Client: The target is a TIGR01777 family protein from Gammaproteobacteria, with this sequence: MNYLITGGTGLIGSATCQQLQAAGHTVMVLSRNRDKVYQRCGLSVVAITDLNEIGHAEQVDIVINLAGAPVADARWSKHRKKELEQSRIALTESLVDWIAQRDKKPSSLISGSAVGWYGDQGDTILTETSGYNDEYAHQLCERWEQAALKAQAYGVRVCIVRTGLVIANGGFLNRMLLPFKLGIGGRIADGKQYMPWIHHNDIVNLFIFLSKKPEAQGVFNGTAPAPATNAEFTQTLAEALHRPAVLPVPACVLKLALGEMSELLLGGQRALPAKAQQIGFEFLYTDLHNALTTTLKQA

My starting design is a 79-residue minibinder: MSLTELLLKLIKKFKNNPHARQLLQAAIYRLSFIKEDSDPEDVLEEFEEVFEEAEKMLGKGDPKVLKALKKVFKKYLKQ

The predicted pose of the binder on its target:
């Protein structure tokens, strides 16, 4: 099959490209940086910088849309929020417009979102039919999802993946390591907020699984089936690092450090992967300790 | 000297000062979320803003803690 991937130089995207190539698929990556595509995805991918480089007669069977500026790289100024929105919503709208103009349309669009769509929901068990709290992260994800869903008007099967906190050698996990390595790690606030984690291999496998599952459509939680509270995550990470985690981080300290972006850590989602499990997706990592220890060995 | 080594020295130096500990937590969590290829001048400016806000919100720590932390970050950015 012929895949088009956005966000192919990112944490999820590069691994997705590598797995699809290893399975014998043709992979095309849309990115502003061709050299980084070759570096992260290999020399066998087709790197493009503009969708118009794809000829009208060229077949694209499946689109995986993972592009977006990292939400946690800077405090959420007005300018930064614009970057987050343009890199997700405007790009997705352009991608759907391009799909609409194709003579032969892709059969499927598998598009990213995040558990932030739910907002902070406390202990409430969240499935894909649950409601939301109206926070900035919800607004961003909702507009992002709605942009992708417009492809349905052209007969394209659309799956939305609300990705949890990816446990990988990179990304979210790496940002949490420094305080623990310095011996000042600890639970955030009261530690009761849920961290809906997913192992890197499982989120990559989920995107590929949905791309090949013609009956799958709509929204899927990309989270492991056993979400952990921040207290549980903190304890487990500390044990895996052999470091203390006895210095709680007050909410006010985190708000000072991160501003509005602190909502990503102070809020929580007790999210379950109900639809993925219902259609037969099997997780490799359901135990947080195993997910963390396996990942930290690679570091 | 690495940033990690400099931060460990500050943590040890101020381990018995609750306000210093909170300031160090804020700085280290902010640092953890900095983009890897950020412009050093932008990073320094951002930390100065965080430290000024911290001084207002947390009461004042010892001025020596803030001075020491600024010195560590300025030294790191030269490397």
């Amino acid at each position: 099959m012929n895949y088009l991937i956005t966000g192919g130089t990112g944490l999820i995207g590069s691994a997705t490209c590598q797995q699809l190539q290893a399975a014998g698929h043709t992979v095309m990556v849309l990115s502003r940086n061709r050299d980084k595509v070759y570096q992260r995805c290999g020399l066998s991918v087709v790197a493009i910088t503009d969708l118009n480089e794809i000829g009208h007669a060229e077949q694209v069977d499946i689109v995986i849309n993972l592009a977006g500026a990292p939400v946690a790289d800077a405090r959420w100024s007005k300018h930064r929020k614009k970057e987050l929105e343009q890199s997700r919503i405007a790009l997705t709208e352009s991608l759907v417009d391009w799909i609409a103009q194709r003579d032969k349309k892709p059969s499927s669009l598998i598009s990213g979102s995040a558990v932030g769509w739910y907002g902070d929901q406390g202990d409430t068990i969240l499935t894909e039919t649950s409601g939301y709290n109206d926070e900035y992260a919800h607004q961003l994800c909702e507009r992002w999802e709605q942009a992708a869903l417009k492809a349905q008007a052209y007969g394209v099967r659309v799956c939305i993946v609300r990705t949890g906190l990816v446990i990988a050698n990179g990304g979210f996990l790496n940002r949490m390591l420094l305080p623990f390595k310095l011996g000042i790690g600890g639970r955030i606030a009261d530690g009761k907020q849920y961290m809906p984690w997913i192992h890197h291999n499982d989120i990559v496998n989920l995107f590929i699984f949905l791309s090949k599952k013609p009956e799958a459509q709509g929204v899927f939680n990309g989270t492991a089936p056993a979400p952990a509270t921040n207290a549980e995550f903190t304890q487990t990470l500390a044990e895996a690092l052999h470091r203390p985690a006895v210095l709680p981080v007050p909410a006010c300290v985190l708000k000072l450090a991160l501003g509005e972006m602190s909502e990503l850590l102070l809020g929580g989602q007790r999210a379950l992967p109900a639809k993925a499990q219902q259609i037969g997706f099997e997780f490799l990592y359901t135990d947080l300790h195993n997910a963390l220890t396996t990942t930290l060995k690679q570091a | 000297m690495s940033l990690t080594e400099l931060l460990l020295k500050l943590i040890k130096k101020f381990k018995n000062n609750p306000h210093a500990r909170q300031l160090l937590q804020a700085a280290i969590y902010r640092l953890s979320f900095i983009k890897e290829d950020s412009d050093p001048e932008d990073v320094l400016e951002e930390f100065e803003e965080v430290f000024e806000e911290a001084e207002k919100m947390l009461g004042k720590g010892d001025p020596k803690v803030l001075k020491a932390l600024k010195k560590v970050f300025k030294k790191y950015l030269k490397q």

Where does it sit?

Consultant: Its second helix, flanked by the other two, lies on a largely hydrophobic target surface around L178 to I184 and L247 to L265, with R75 and R175 at the edge. All structures and binding effects here are computed, and none is measured. Mutated positions are always the binder's, and the partners they touch are the target's.

Client: The first step changes T to E at position 4, Q to L at 22, Q to T at 25 and E to P at 36.

Consultant: T4 grazes L182, Q22 meets V253, Q25 touches L247 and hydrogen-bonds to P248's backbone, and E36 has no steady partner. The set is predicted to be helpful and becomes the working design. E4 reaches L178, L22 adds P250, T25 meets I184, V249 and V253, and P36 brushes R175. Better hydrophobic coverage may explain the shared gain.

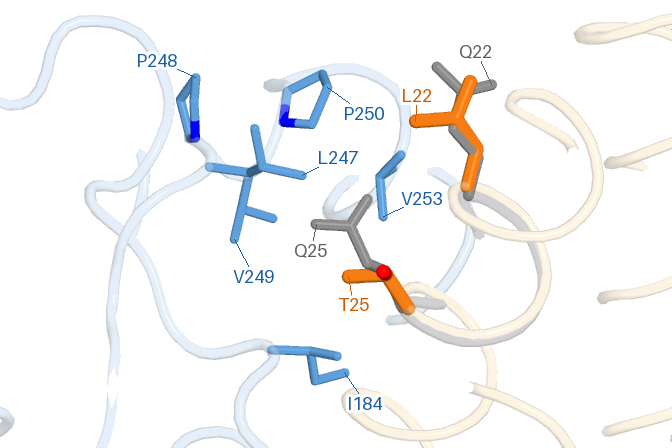
Q to T at 25 and Q to L at 22 (old gray, new orange), with target I184, P248, P250 and V253 in blue. Here and below, any dashes link polar atoms that lie close in one sampled model; a bond that most other predictions lack is treated as absent in the text.

Client: What about S to A at position 32?

Consultant: S32, in the second helix, lightly touches R175, L178 and P179. Alanine scores above it and is kept. It rests against L178 and P179, its backbone hydrogen-bonding to R175. A small, helix-favoring methyl group probably suits these nonpolar neighbors better than a hydroxyl.

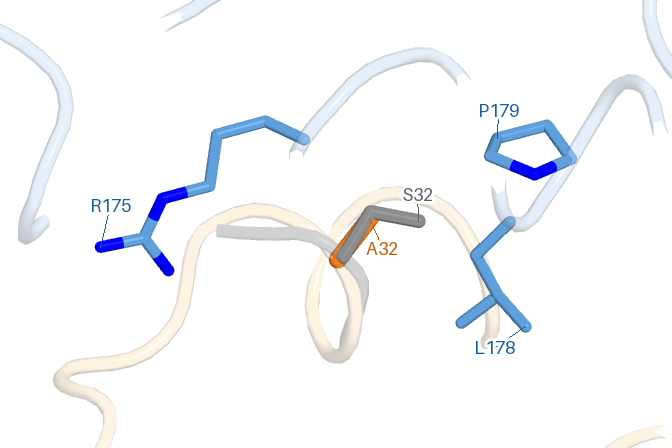
S to A at 32, with target R175, L178 and P179.

Client: And R to H at position 21, I to M at 34, V to L at 50 and A to Q at 54?

Consultant: R21 touches L247 and hydrogen-bonds to G183's backbone, while I34's backbone bonds to R175. In the third helix, V50 lacks a partner and A54 skims L256. Together these mutations are predicted to be helpful, so they carry forward. H21 meets I184 and L247, L50 reaches L256, and binder E46 and E49 form salt bridges with R75. Any of these could contribute.

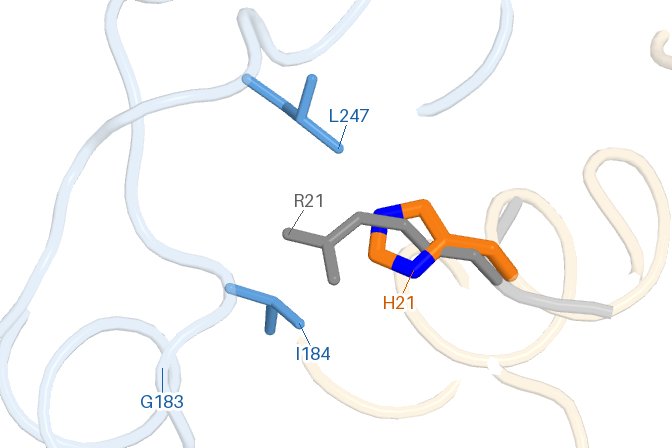
R to H at 21, with target G183, I184 and L247.

Client: How about A to L at position 27 and I to V at 28?

Consultant: A27 has no steady contact, whereas I28 sits among L178, P179, L182 and I184. The pair scores above the working design and joins it. Both positions' contacts are unchanged, and although binder I11 regains L182, the cause is unclear.

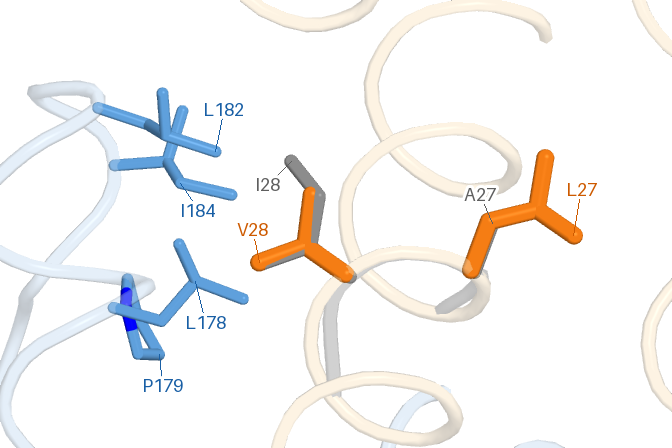
I to V at 28 and A to L at 27, with target L178, P179, L182 and I184.

Client: Take L to F at position 22, V to A at 28, F to D at 33 and E to D at 53.

Consultant: L22 covers P250 and V253, V28 fills its hydrophobic patch, and E53 grazes L256. F33 nestles among A72, R175, M176, L258, M261 and L265. This step is predicted to be very harmful and is discarded. D33 forms a salt bridge with R175 but loses the other partners, and A28 loses L182 and I184. The charge pair probably cannot repay so much lost packing.

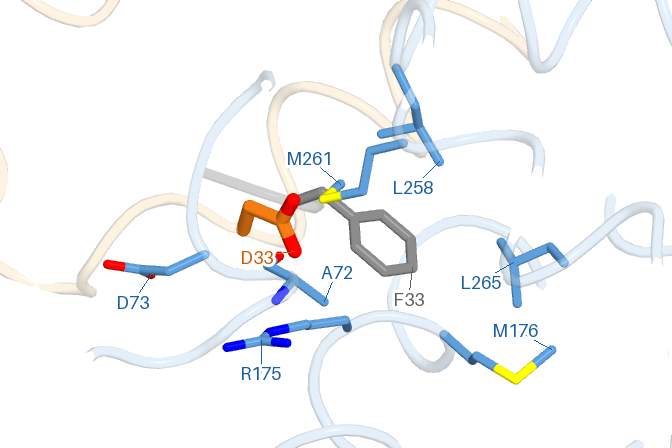
F to D at 33, with target R175, M176, L258, M261 and L265.

Client: What does L to T at position 50 do?

Consultant: L50 leans on L256. Threonine scores far below it, so leucine stays. T50 has no steady contact, and binder L31 and M57 lose L178 and C252. The shorter, more polar side chain seems to leave the third helix less well supported.

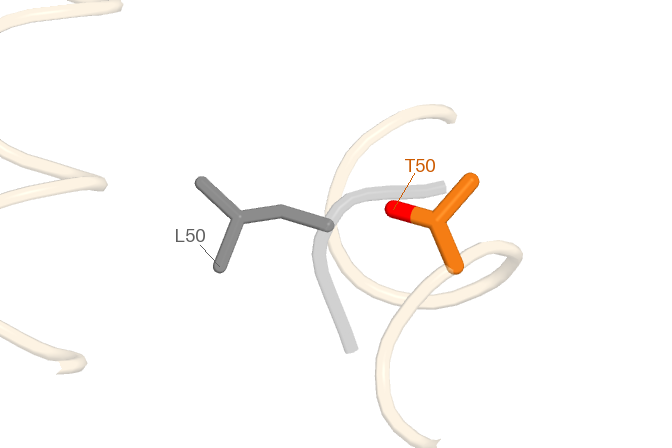
L to T at 50, with the old binder overlaid on the new pose and no target residue near enough to draw.

Client: And F to E at position 33 with M to N at 34?

Consultant: F33 occupies its pocket, and M34's backbone bonds to R175. The prediction is that this pair is very harmful, and it is dropped. E33 keeps only R175, L258 and M261, while N34 trades the bond for A74 and R75. Placing a charge among nonpolar residues may be costly.

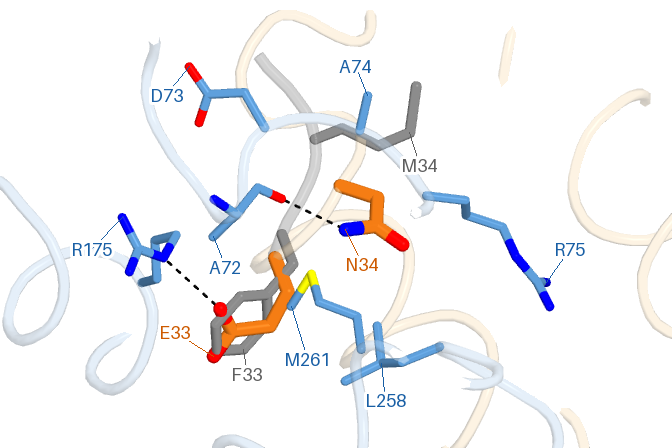
F to E at 33 and M to N at 34, with target A74, R75, R175, L258 and M261.

Client: Suppose we change A to V at position 26.

Consultant: A26, in the second helix, lies against L256. Valine scores far below alanine and is rejected. It adds V253 and A257, yet binder L7, R30 and L31 lose L182, R75 and L178, respectively. The branched side chain may act as a wedge, so gaining contacts locally can cost them elsewhere.

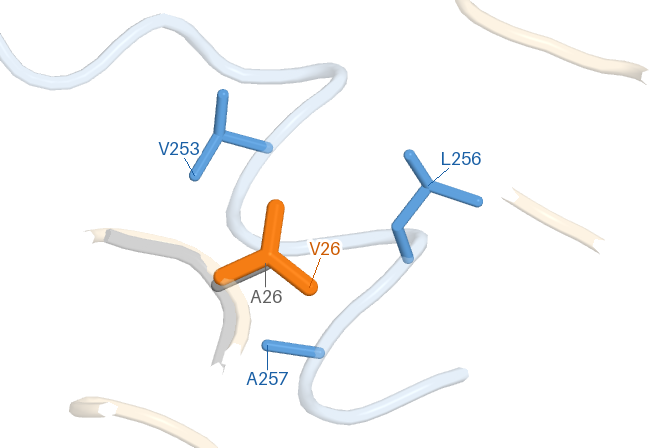
A to V at 26, with target V253, L256 and A257.

Client: What about E to T at position 4, A to E at 26, A to P at 32 and F to W at 33?

Consultant: E4 and A32 touch L178, A26 touches L256, and F33 holds its pocket. The combination is predicted to be very harmful and is set aside. W33 misses M176 and L265, and E26 puts a charge beside V253 and L256. Proline may also strain the helix, so blame is hard to assign.

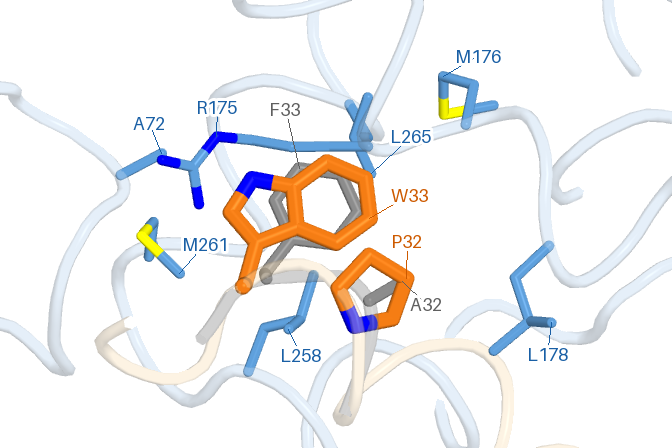
F to W at 33 and A to P at 32, with target R175, M176, L178 and L265.

Client: Consider E to D at position 4, A to S at 26, A to V at 32 and K to M at 35.

Consultant: E4 and A32 meet L178, A26 meets L256, and K35 touches D73 near the like-charged R80. This scores far below the working design, which stands. S26 hydrogen-bonds to V253's backbone, but D4 only skims the target and M35 loses contact. V32 adds R175 and may crowd its site.

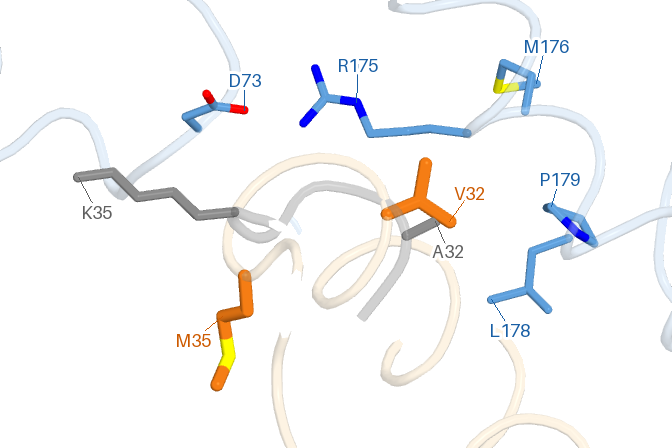
A to V at 32 and K to M at 35, with target D73, R175 and L178.

Client: Then L to S at position 8, A to R at 32, M to S at 34 and L to V at 58?

Consultant: L8, A32 and L58 touch L182, L178 and L256, respectively, and M34 bonds to R175. These mutations are predicted to be very harmful and are left out. R32 hydrogen-bonds to N174's backbone, but S8 only grazes L182, S34 loses its bond and V58 loses contact. Weaker support from both flanking helices is a plausible cause.

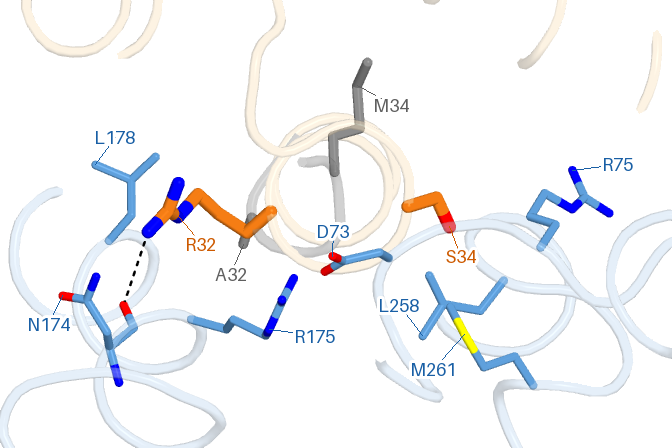
A to R at 32 and M to S at 34, with target N174, R175 and L178.

Client: How about E to W at position 4, A to G at 32, M to L at 34 and L to R at 58?

Consultant: E4 and A32 contact L178, M34 bonds to R175, and L58 contacts L256. The variant scores far below the working design and is abandoned. W4 and L34 gain partners, but the bond disappears, G32 hardly touches anything and R58 leaves L256. Glycine may also loosen the helix.

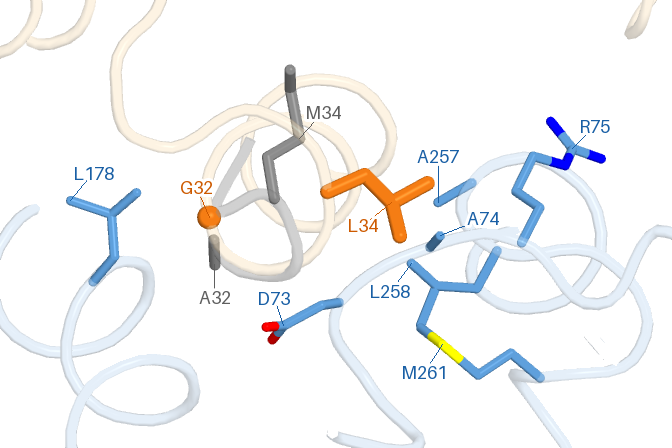
M to L at 34 and A to G at 32, with target R75, L178, L258 and M261.

Client: And E to K at position 4, L to V at 8, F to Q at 33 and L to F at 50?

Consultant: The original residues touch L178, L182, the pocket and L256, in that order. Their replacement is predicted to be very harmful, so they stay. F50 retains L256 and K4 shifts to L182, which V8 only brushes. Q33 packs against just L258 and M261, and an underfilled pocket probably contributes.

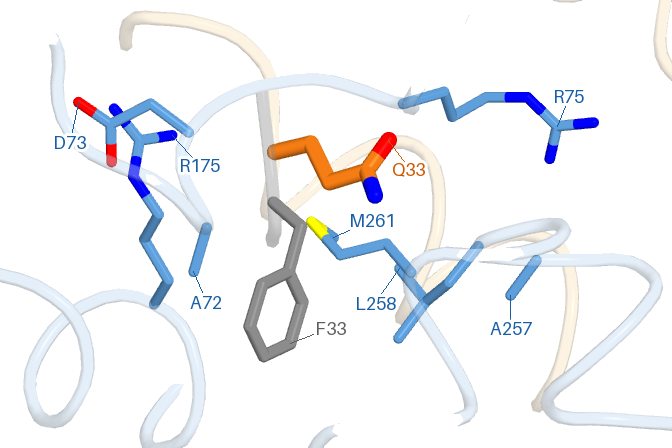
F to Q at 33, with target A72, R175, L258 and M261.

Client: Take T to S at position 25, Y to N at 29, P to L at 36 and E to I at 53.

Consultant: T25 touches I184 and V253, and Y29 spans P179, V249 and L254. P36 skims R175 and E53 skims L256. Scoring far below the working design, this step is not kept. I53 settles on L256, but S25 loses I184 and N29 retains only L254. The smaller side chains likely leave gaps.

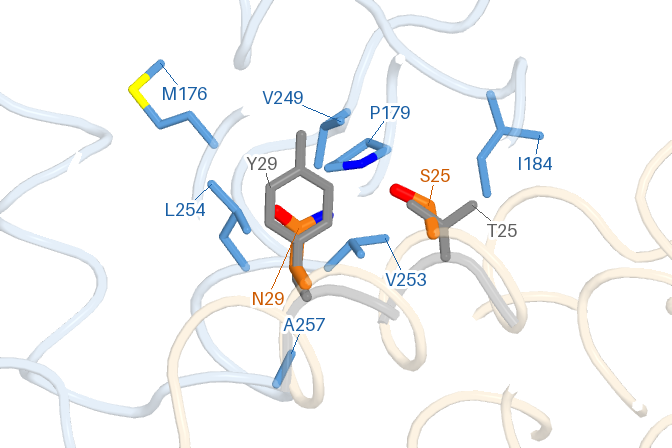
Y to N at 29 and T to S at 25, with target P179, I184, V249 and L254.

Client: What of L to F at position 22, Y to Q at 29, L to R at 31 and A to G at 32?

Consultant: L22 covers P250 and V253, Y29 spans its patch, and L31 and A32 touch L178. The set is predicted to be harmful and is dropped. F22 exchanges P250 for C252 and L256, R31 keeps L178, G32 nearly loses contact, and Q29 holds only L254. Losing the ring that bridges two target segments may matter.

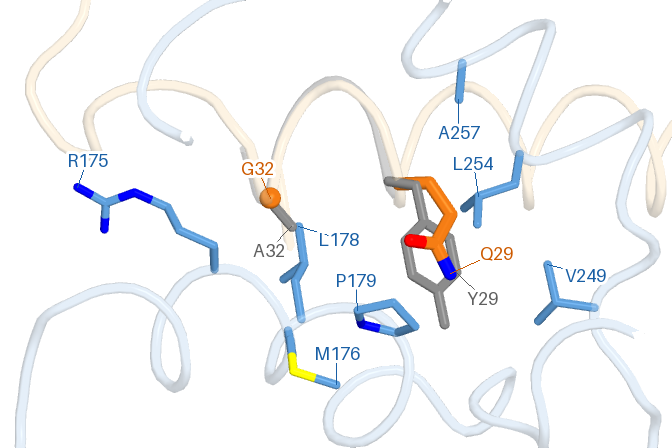
Y to Q at 29 and A to G at 32, with target L178, P179, V249 and L254.

Client: Which design comes out best?

Consultant: The one carrying the first four steps, which scores far above the start and has a confidently predicted interface: MSLEELLLKLIKKFKNNPHAHLLLTALVYRLAFMKPDSDPEDVLEEFEELFEEQEKMLGKGDPKVLKALKKVFKKYLKQ

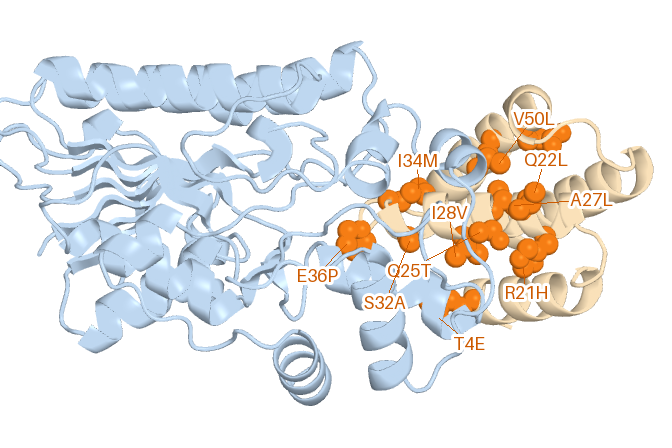
The final complex, target pale blue and binder pale orange, with side chains that differ from the start as orange spheres.

Client: So what does this target want?

Consultant: The predictions favor a close-fitting, hydrophobic second helix, with phenylalanine at binder position 33, tyrosine at 29, valine at 28, and leucine at 22 and threonine at 25 near target V253. Flanking leucines at 8, 50 and 58 cover target L182 and L256.

Single mutations give the clearest evidence, supporting alanine at 26 and 32 and leucine at 50, while the other preferences come from combinations. The predictions argue against extra bulk at 26, and more tentatively against bulk or glycine at 32 and polar replacements for the rings at 29 and 33, even when a salt bridge is on offer.